Student: How does a nanobody hold a site where hydrophobic side chains, acidic groups and exposed loop backbone all need different partners? The target is a reactive intermediate/imine deaminase from Bacteroidota.

Target sequence: MANKTPVFHPHVKDGFKSPAYSPGVICDGWLYVSGQTPIDYPSGQVMLGTIESETRKVMSNILEILEGAGCSFDDVVKTTVHLADIADFEIYNAVYASYFTGVLPARTTVQSVLNRGIKVEIDVVAKVPEQ

Starting nanobody: QVQLVETGGGLVQAGGSLRLSCAASGRPLRHYIIAWFRQAPGTEREFVALIYRKGRTEYADSVKGRFVISRDNDKNMAYLQMNSLKSEDTAIYYCGAPKYVVRGNIQGPESYDYWGQGTQVTVSS

Backbone model:
């Protein structure tokens, strides 16, 4: 059986656990971060807005999960991006790109029907630094 | 497995400053998120500040702008610089670290597995 370690967003409400997924999972030194939405973890509210503001919130949520596992964006090797409207690509891309320096991760960006009226959802895979 | 020891507590006048230190041994500090909590008599441990492995920080609203957490991984030390101290800051201060990754709210004491024995800070008027 594979050894899997759940990882949580550091501001998740006390006692909350989804019955269907983990916010992130580490297995064999790889961190898989569930698709992040523009949710505000302390309040539990989805922060609907422009594609720019939602992308910033999504990337911030990813960063906080990464940092909880000892990672940063520099450790990310793959991203998957779902846009509600592909016409938003240029604005999302400008915000997204601002979080990376050095070698950029491999990326897929697609249009999808998204939950709860959000404009963007992003997941990442990162290599956990050796301890 | 990591052992944490706090130092730097003492008696200080209101408006004064203190610097607390958290020394790690047994395992290198670089592996850990480090937080400071405090506890006054008859209360639960209260979050003060934390610093992630890569250096990002978080503060309780009550200390923001007055306290600064930092780390020096090469020296296996974390620090809490406390400025503009108030009588309400009187407490035993503890440094803590979670065992592994974040498994819940990082500002809750339940997320921490390793604690020092604490150092007393007393702020007199």
């Amino acid at each position: 059986m594979a050894n899997k370690t759940p990882v949580f967003h550091p501001h998740v409400k006390d006692g909350f656990k989804s019955p269907a997924y983990s916010p992130g999972v580490i297995c064999d030194g790889w961190l898989y971060v569930s698709g992040q939405t523009p949710i505000d973890y302390p309040s539990g509210q989805v922060m609907l807005g422009t594609i720019e503001s939602e992308t910033r919130k999504v990337m911030s949520n990813i960063l906080e999960i990464l940092e909880g596992a000892g990672c940063s964006f520099d450790d990310v090797v793959k991203t998957t991006v779902h846009l509600a409207d592909i016409a938003d690509f240029e604005i999302y891309n400008a915000v997204y790109a601002s979080y990376f320096t050095g070698v950029l991760p491999a990326r897929t960006t697609v249009q999808s029907v998204l939950n709860r009226g959000i404009k963007v959802e992003i997941d990442v895979v990162a290599k956990v630094p050796e301890q | 497995q990591v052992q944490l020891v706090e130092t730097g507590g003492g008696l200080v006048q209101a408006g004064g400053s203190l610097r607390l230190s958290c020394a790690a041994s047994g395992r290198p500090l670089r592996h850990y998120i480090i937080a400071w909590f405090r506890q006054a008599p008859g209360t639960e441990r209260e979050f003060v500040a934390l610093i992630y492995r890569k250096g990002r920080t978080e503060y309780a609203d009550s200390v923001k702008g007055r306290f600064v957490i930092s780390r020096d991984n090469d020296k296996n030390m974390a620090y809490l610089q406390m400025n503009s101290l108030k009588s309400e800051d009187t407490a035993i201060y503890y440094c803590g670290a979670p065992k592994y990754v974040v498994r819940g709210n990082i500002q809750g004491p339940e997320s921490y597995d390793y604690w020092g024995q604490g150092t007393q800070v007393t702020v007199s008027s």

Tutor: Every structure and outcome here is computed, with no laboratory measurement behind it. Numbering runs sequentially along each chain. Initially, the binder's CDR2 supplies polar partners: Arg56 forms a salt bridge with target Glu67, and Glu58 hydrogen-bonds to target His11. In CDR3, Val102 pairs its backbone with target Phe8 and Gly68, as Ile106 does with target Pro10.

Student: Quick check on R53H+V102Y: gain, loss, or wash?

Tutor: A predicted loss. Binder Arg53 originally rests against target Gly70, and Val102 against target Pro10 and Gly68. The candidate has no reliable placement. Tyrosine may be too bulky where the backbones meet, but either substitution could be responsible.

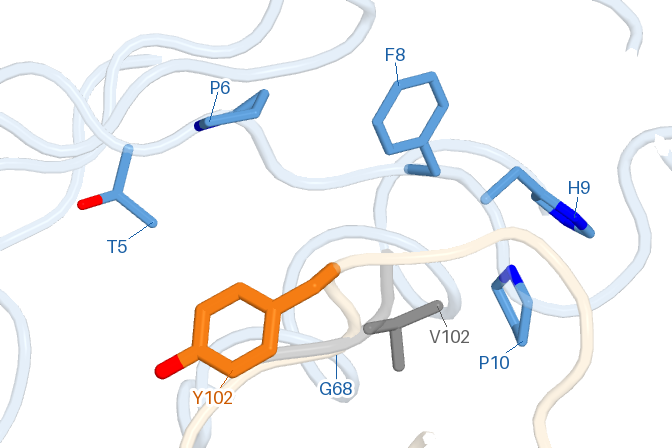
V102Y, with the old side chain gray, the new one orange, and target residues including Phe8, Pro10 and Gly68 blue. Dashes in these pictures mark polar contacts in a single prediction; only those that persist from model to model count as bonds in the text.

Student: Could E58R+N105G+I106L cost the binder some grip?

Tutor: Yes, the modelled grip loosens greatly. In the incumbent, still the starting design, these positions hydrogen-bond to target His11, Val12 and Pro10, respectively. The new contacts are uncertain, but reversing a charge beside His11 and adding a flexible glycine might both unsettle the hold on that loop.

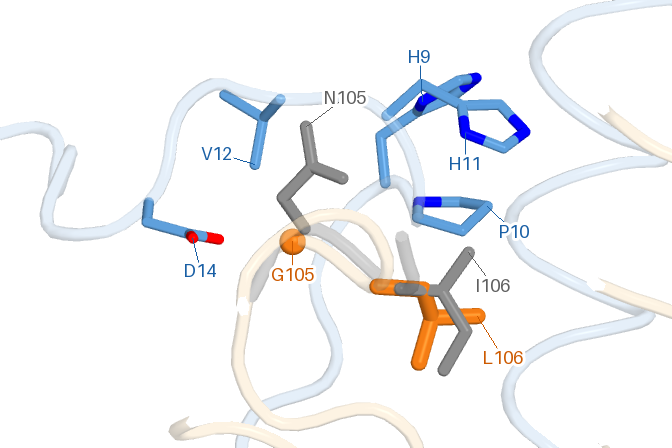
N105G+I106L beside target Pro10, His11 and Val12.

Student: Explain what R56K+V102I+I106L does to binding.

Tutor: It severely impairs predicted binding. Though conservative, these substitutions alter the salt-bridge partner of target Glu67 and both aliphatic side chains lying against target Pro10. No dependable complex emerges, suggesting that preserving charge and hydrophobicity is insufficient when shape changes.

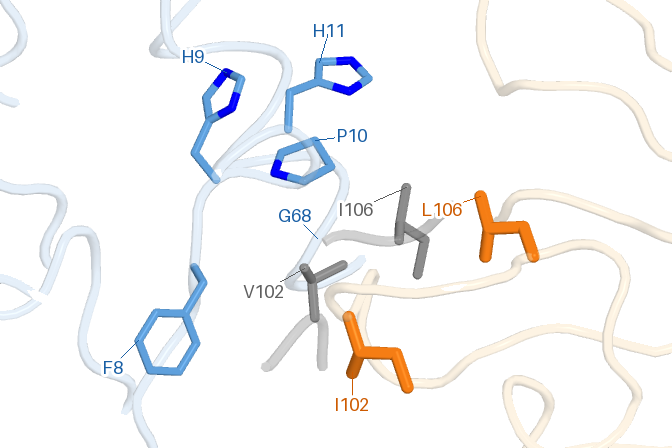
V102I+I106L near target Phe8, Pro10 and Gly68.

Student: Is R27Y+R103L+I106H a gain, loss, or wash?

Tutor: A large computed loss. Arg27 in CDR1 only grazes target Gln131, and Arg103 in CDR3 only grazes target Phe8. Binder Ile106 is more engaged, so putting polar histidine against target Pro10 is a plausible cause, though the candidate's position is too uncertain to tell.

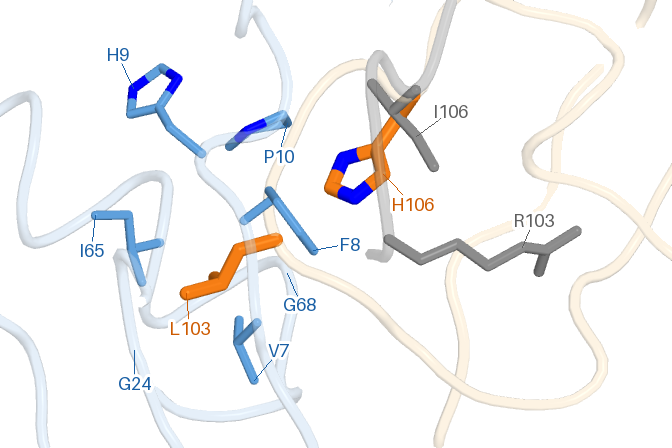
R103L+I106H laid onto the earlier design's pose, near target Phe8, His9 and Pro10.

Student: Might R27T+E58N+G104P loosen the grip?

Tutor: Yes, the predicted grip is far weaker. The binder gives up the carboxylate that bonds to target His11, while Gly104 in CDR3, which skims target Phe8, His9, Pro10 and Val12, becomes rigid. With no trustworthy structure, and binder Arg27 changing too, the effects cannot be separated.

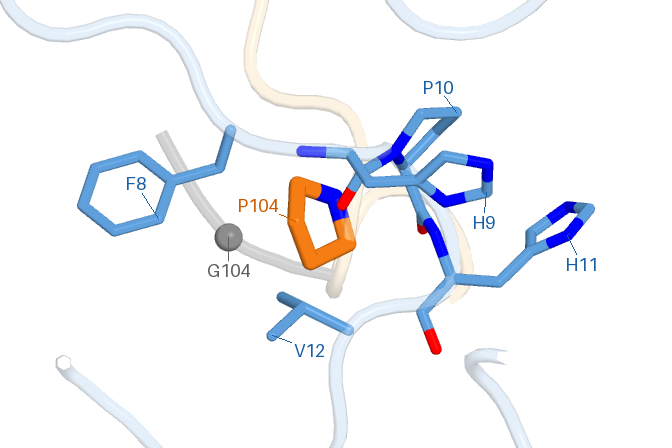
G104P laid onto the earlier design's pose, beside target Phe8 through Val12.

Student: What does R53N+K99L do to binding?

Tutor: It enhances predicted binding, and this candidate becomes the incumbent. In CDR2, the shorter, neutral Asn53 lies against target Glu67, whereas arginine meets Gly70. In CDR3, Leu99 brushes target Gly68, where lysine has no steady partner.

The whole binder shifts: its Tyr52 gains a hydrogen bond to target His11, and its Val101 takes over the backbone pairing with target Phe8 from Val102. Shedding positive side chains may permit this seating, but neither substitution earns the credit alone.

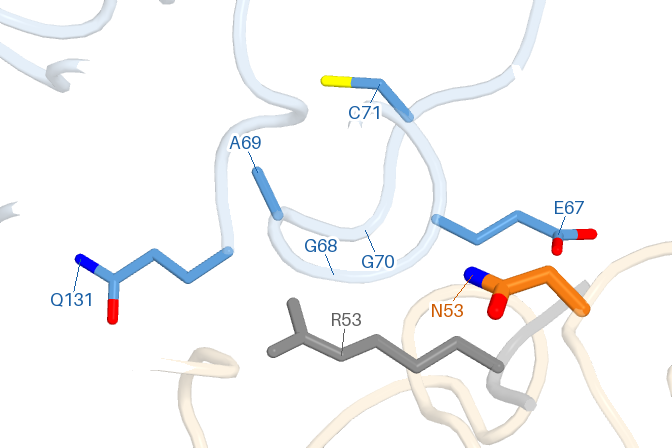
R53N near target Glu67, Gly68 and Gly70.

Student: And R27K+Y52F+N53Q: gain, loss, or wash?

Tutor: A wash in the predictions, so the incumbent stays. Binder Phe52 keeps tyrosine's contacts with target Pro10 and Glu67 but lacks the hydroxyl for bonding to His11. Binder Lys27 and Gln53 gain hydrogen bonds to the target backbone at Gln131 and Glu67, while binder Lys54 loses one to Glu67. These exchanges may roughly cancel.

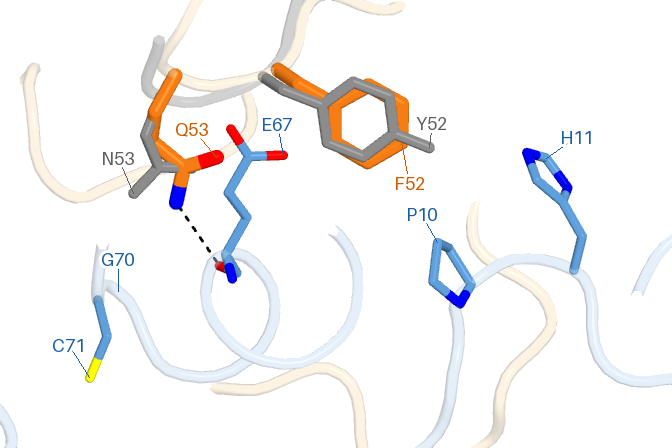
Y52F+N53Q beside target Pro10, His11 and Glu67.

Student: Could V101Y+R103Y+G104N weaken the hold?

Tutor: Yes, the expected hold weakens sharply. Binder Val101 pairs with the backbone of target Phe8 and Gly68, and binder Arg103 has a backbone hydrogen bond with target Lys17. The candidate's arrangement is unresolved, but larger side chains at 101 and 104 might crowd this close-fitting stretch of CDR3.

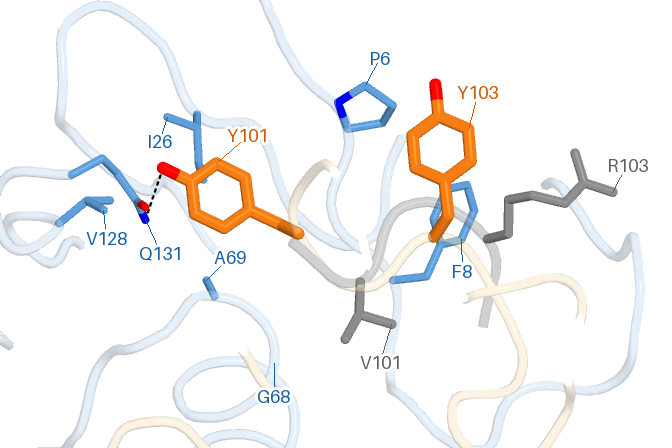
V101Y+R103Y near target Phe8, Ile26 and Gly68.

Student: Explain how L29I+P98L+G104P affects binding.

Tutor: It greatly enhances modelled binding, and all three substitutions carry forward. Where glycine only skims the surface, binder Pro104 nestles against target Phe8, Val12, Gly15 and Lys17. Its ring offers nonpolar surface and may hold CDR3 in a suitable bend. Elsewhere, binder His31 gains a hydrogen bond to target Gln131, while binder Tyr52 loses its bond to target His11.

Binder positions 29 and 98 have no steady target contact before or after, though they could shape their loops. G104P also appears in an earlier losing candidate, so any benefit apparently depends on the accompanying sequence.

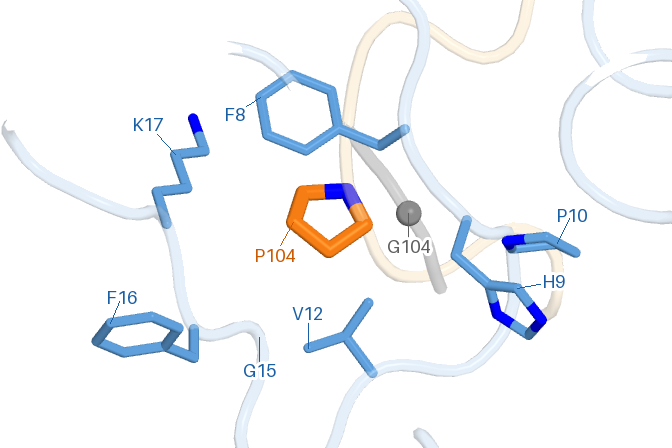
G104P beside target Phe8, Val12, Gly15 and Lys17.

Student: Quick check on I34M+Q107V+G108P: gain, loss, or wash?

Tutor: A predicted gain, making this the incumbent. Direct contacts don't explain it: binder Val107 touches target His11 less than glutamine does, and positions 34 and 108 still lack steady partners. However, binder Val101 now meets target Pro10, and binder Pro104 pairs its backbone with target Val12. The substitutions may help indirectly by settling CDR3.

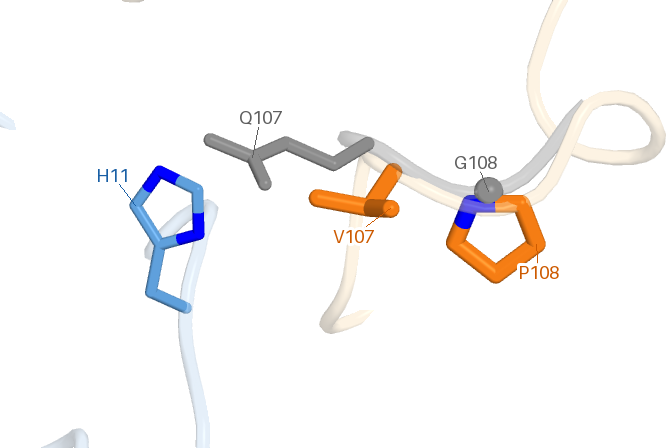
Q107V+G108P with target His11.

Student: Could Y52F+Y100K cost some grip?

Tutor: Yes, the computed grip loosens. Either ring at binder position 52 rests against target Glu67. In CDR3, Tyr100 covers a hydrophobic patch of target Ile26, Ala69 and Val128, and lysine misses Val128. Binder Arg27 also loses its hydrogen bond to target Gln131. Since Y52F appears in an earlier wash, the likelier cause is swapping a broad ring for a thin, charged chain.

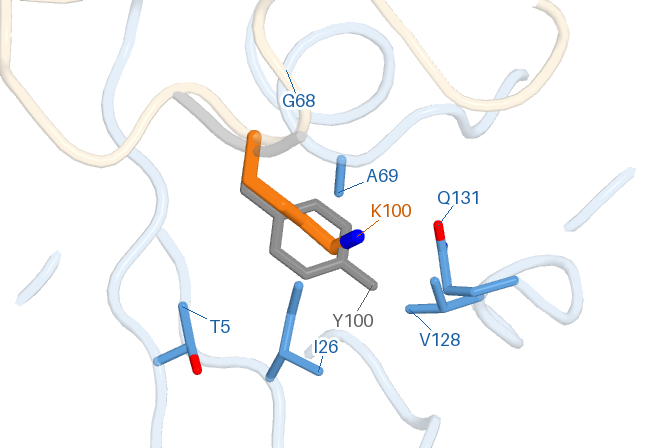
Y100K near target Ile26, Ala69 and Val128.

Student: What happens to binding with N53Q+Y100R+I106N?

Tutor: Predicted binding falls steeply. Binder Arg100 retains only Ile26 of the target's patch, Asn106 still touches target Pro10 but loses the backbone bond, and Gln53 merely brushes target Glu67 and Gly70. CDR1's hydrogen bonds to target Gln131 vanish, as does the salt bridge from binder Lys54 to target Asp75. Polar groups on nonpolar surfaces may disturb the wider interface.

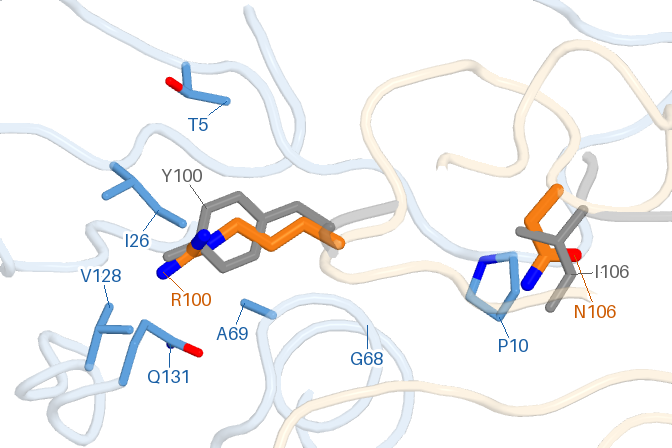
Y100R+I106N near target Pro10, Ile26 and Val128.

Student: Is L99F+V101I+N105H a gain, loss, or wash?

Tutor: A large modelled loss. Binder Leu99 and Asn105 touch the target only lightly, whereas Val101 fits against target Phe8, Pro10 and Gly68. Every substitution adds bulk, so crowding is plausible, but there is no credible arrangement to confirm it.

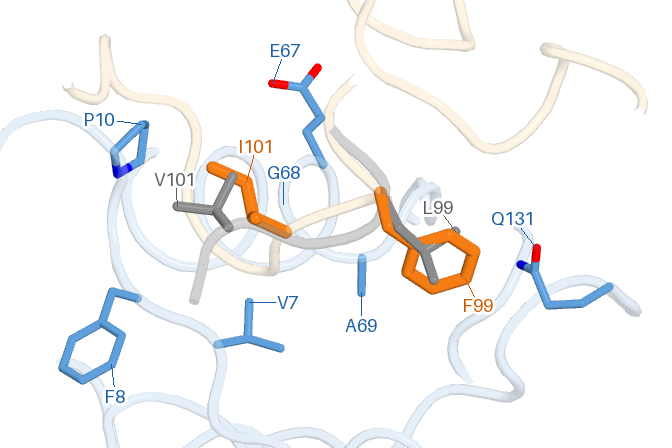
L99F+V101I laid onto the earlier design's pose, near target Phe8, Pro10 and Gly68.

Student: Might Y52N+Y100D+P104D loosen the hold?

Tutor: Yes, the predicted hold is far looser, and the new contacts are unclear. The binder loses a ring against target Glu67, while aspartates replace the rings at the target's Ile26 patch and Phe8 loop. Burying carboxylates against nonpolar groups is generally costly, which may apply here.

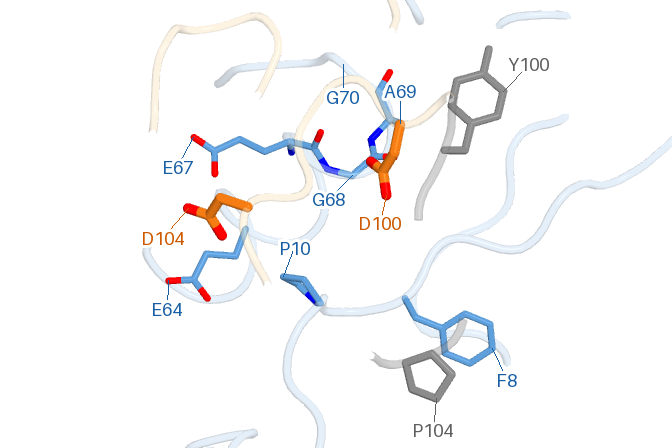
Y100D+P104D laid onto the earlier design's pose, near target Phe8, Glu67 and Ala69.

Student: Explain what Y100M+N105W does to binding.

Tutor: It strongly impairs expected binding. Methionine is hydrophobic but may cover target Ile26, Ala69 and Val128 less well than tyrosine. Tryptophan may also be too large where binder Asn105 skirts target His9, Pro10 and His11. The candidate cannot be placed reliably, so both explanations remain open.

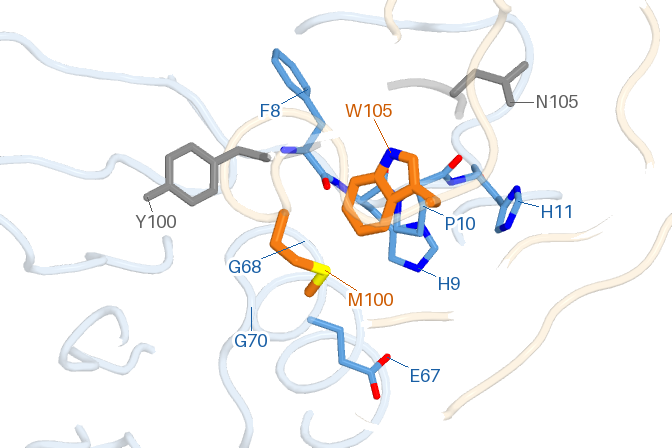
Y100M+N105W laid onto the earlier design's pose, near target His9, Pro10, His11 and Gly68.

Student: Which design comes out best?

Tutor: The one combining R53N+K99L, L29I+P98L+G104P and I34M+Q107V+G108P. It is predicted to bind far better than the start, with a confidently modelled interface.

Final nanobody: QVQLVETGGGLVQAGGSLRLSCAASGRPIRHYIMAWFRQAPGTEREFVALIYNKGRTEYADSVKGRFVISRDNDKNMAYLQMNSLKSEDTAIYYCGALLYVVRPNIVPPESYDYWGQGTQVTVSS

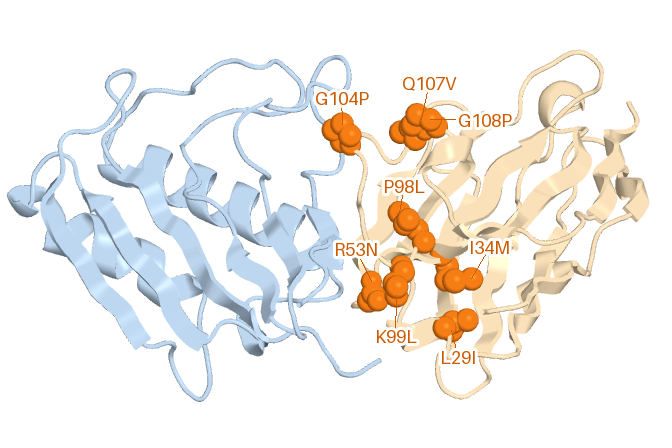
The whole final complex, with the target pale blue, the binder pale orange, and side chains that differ from the start as orange spheres.

Student: What does this target want from a binder?

Tutor: The predictions favor a closely fitting, largely nonpolar CDR3: aromatic Tyr100 over target Ile26, Ala69 and Val128; compact Val101 at target Phe8 and Gly68; rigid Pro104 against target Phe8 and Val12; and branched Ile106 on target Pro10. The last three also pair their backbones with the target's.

Around that core, they favor polar partners: binder Arg56 and Lys54 for target Glu67 and Asp75, binder Glu58 for target His11, and binder Arg27 and His31 for target Gln131. Because substitutions come in groups, individual preferences remain inferences. Still, the predictions argue against charge at binder positions 100 or 104, extra bulk at 101, 102 or 105, and replacing Glu58 or Ile106.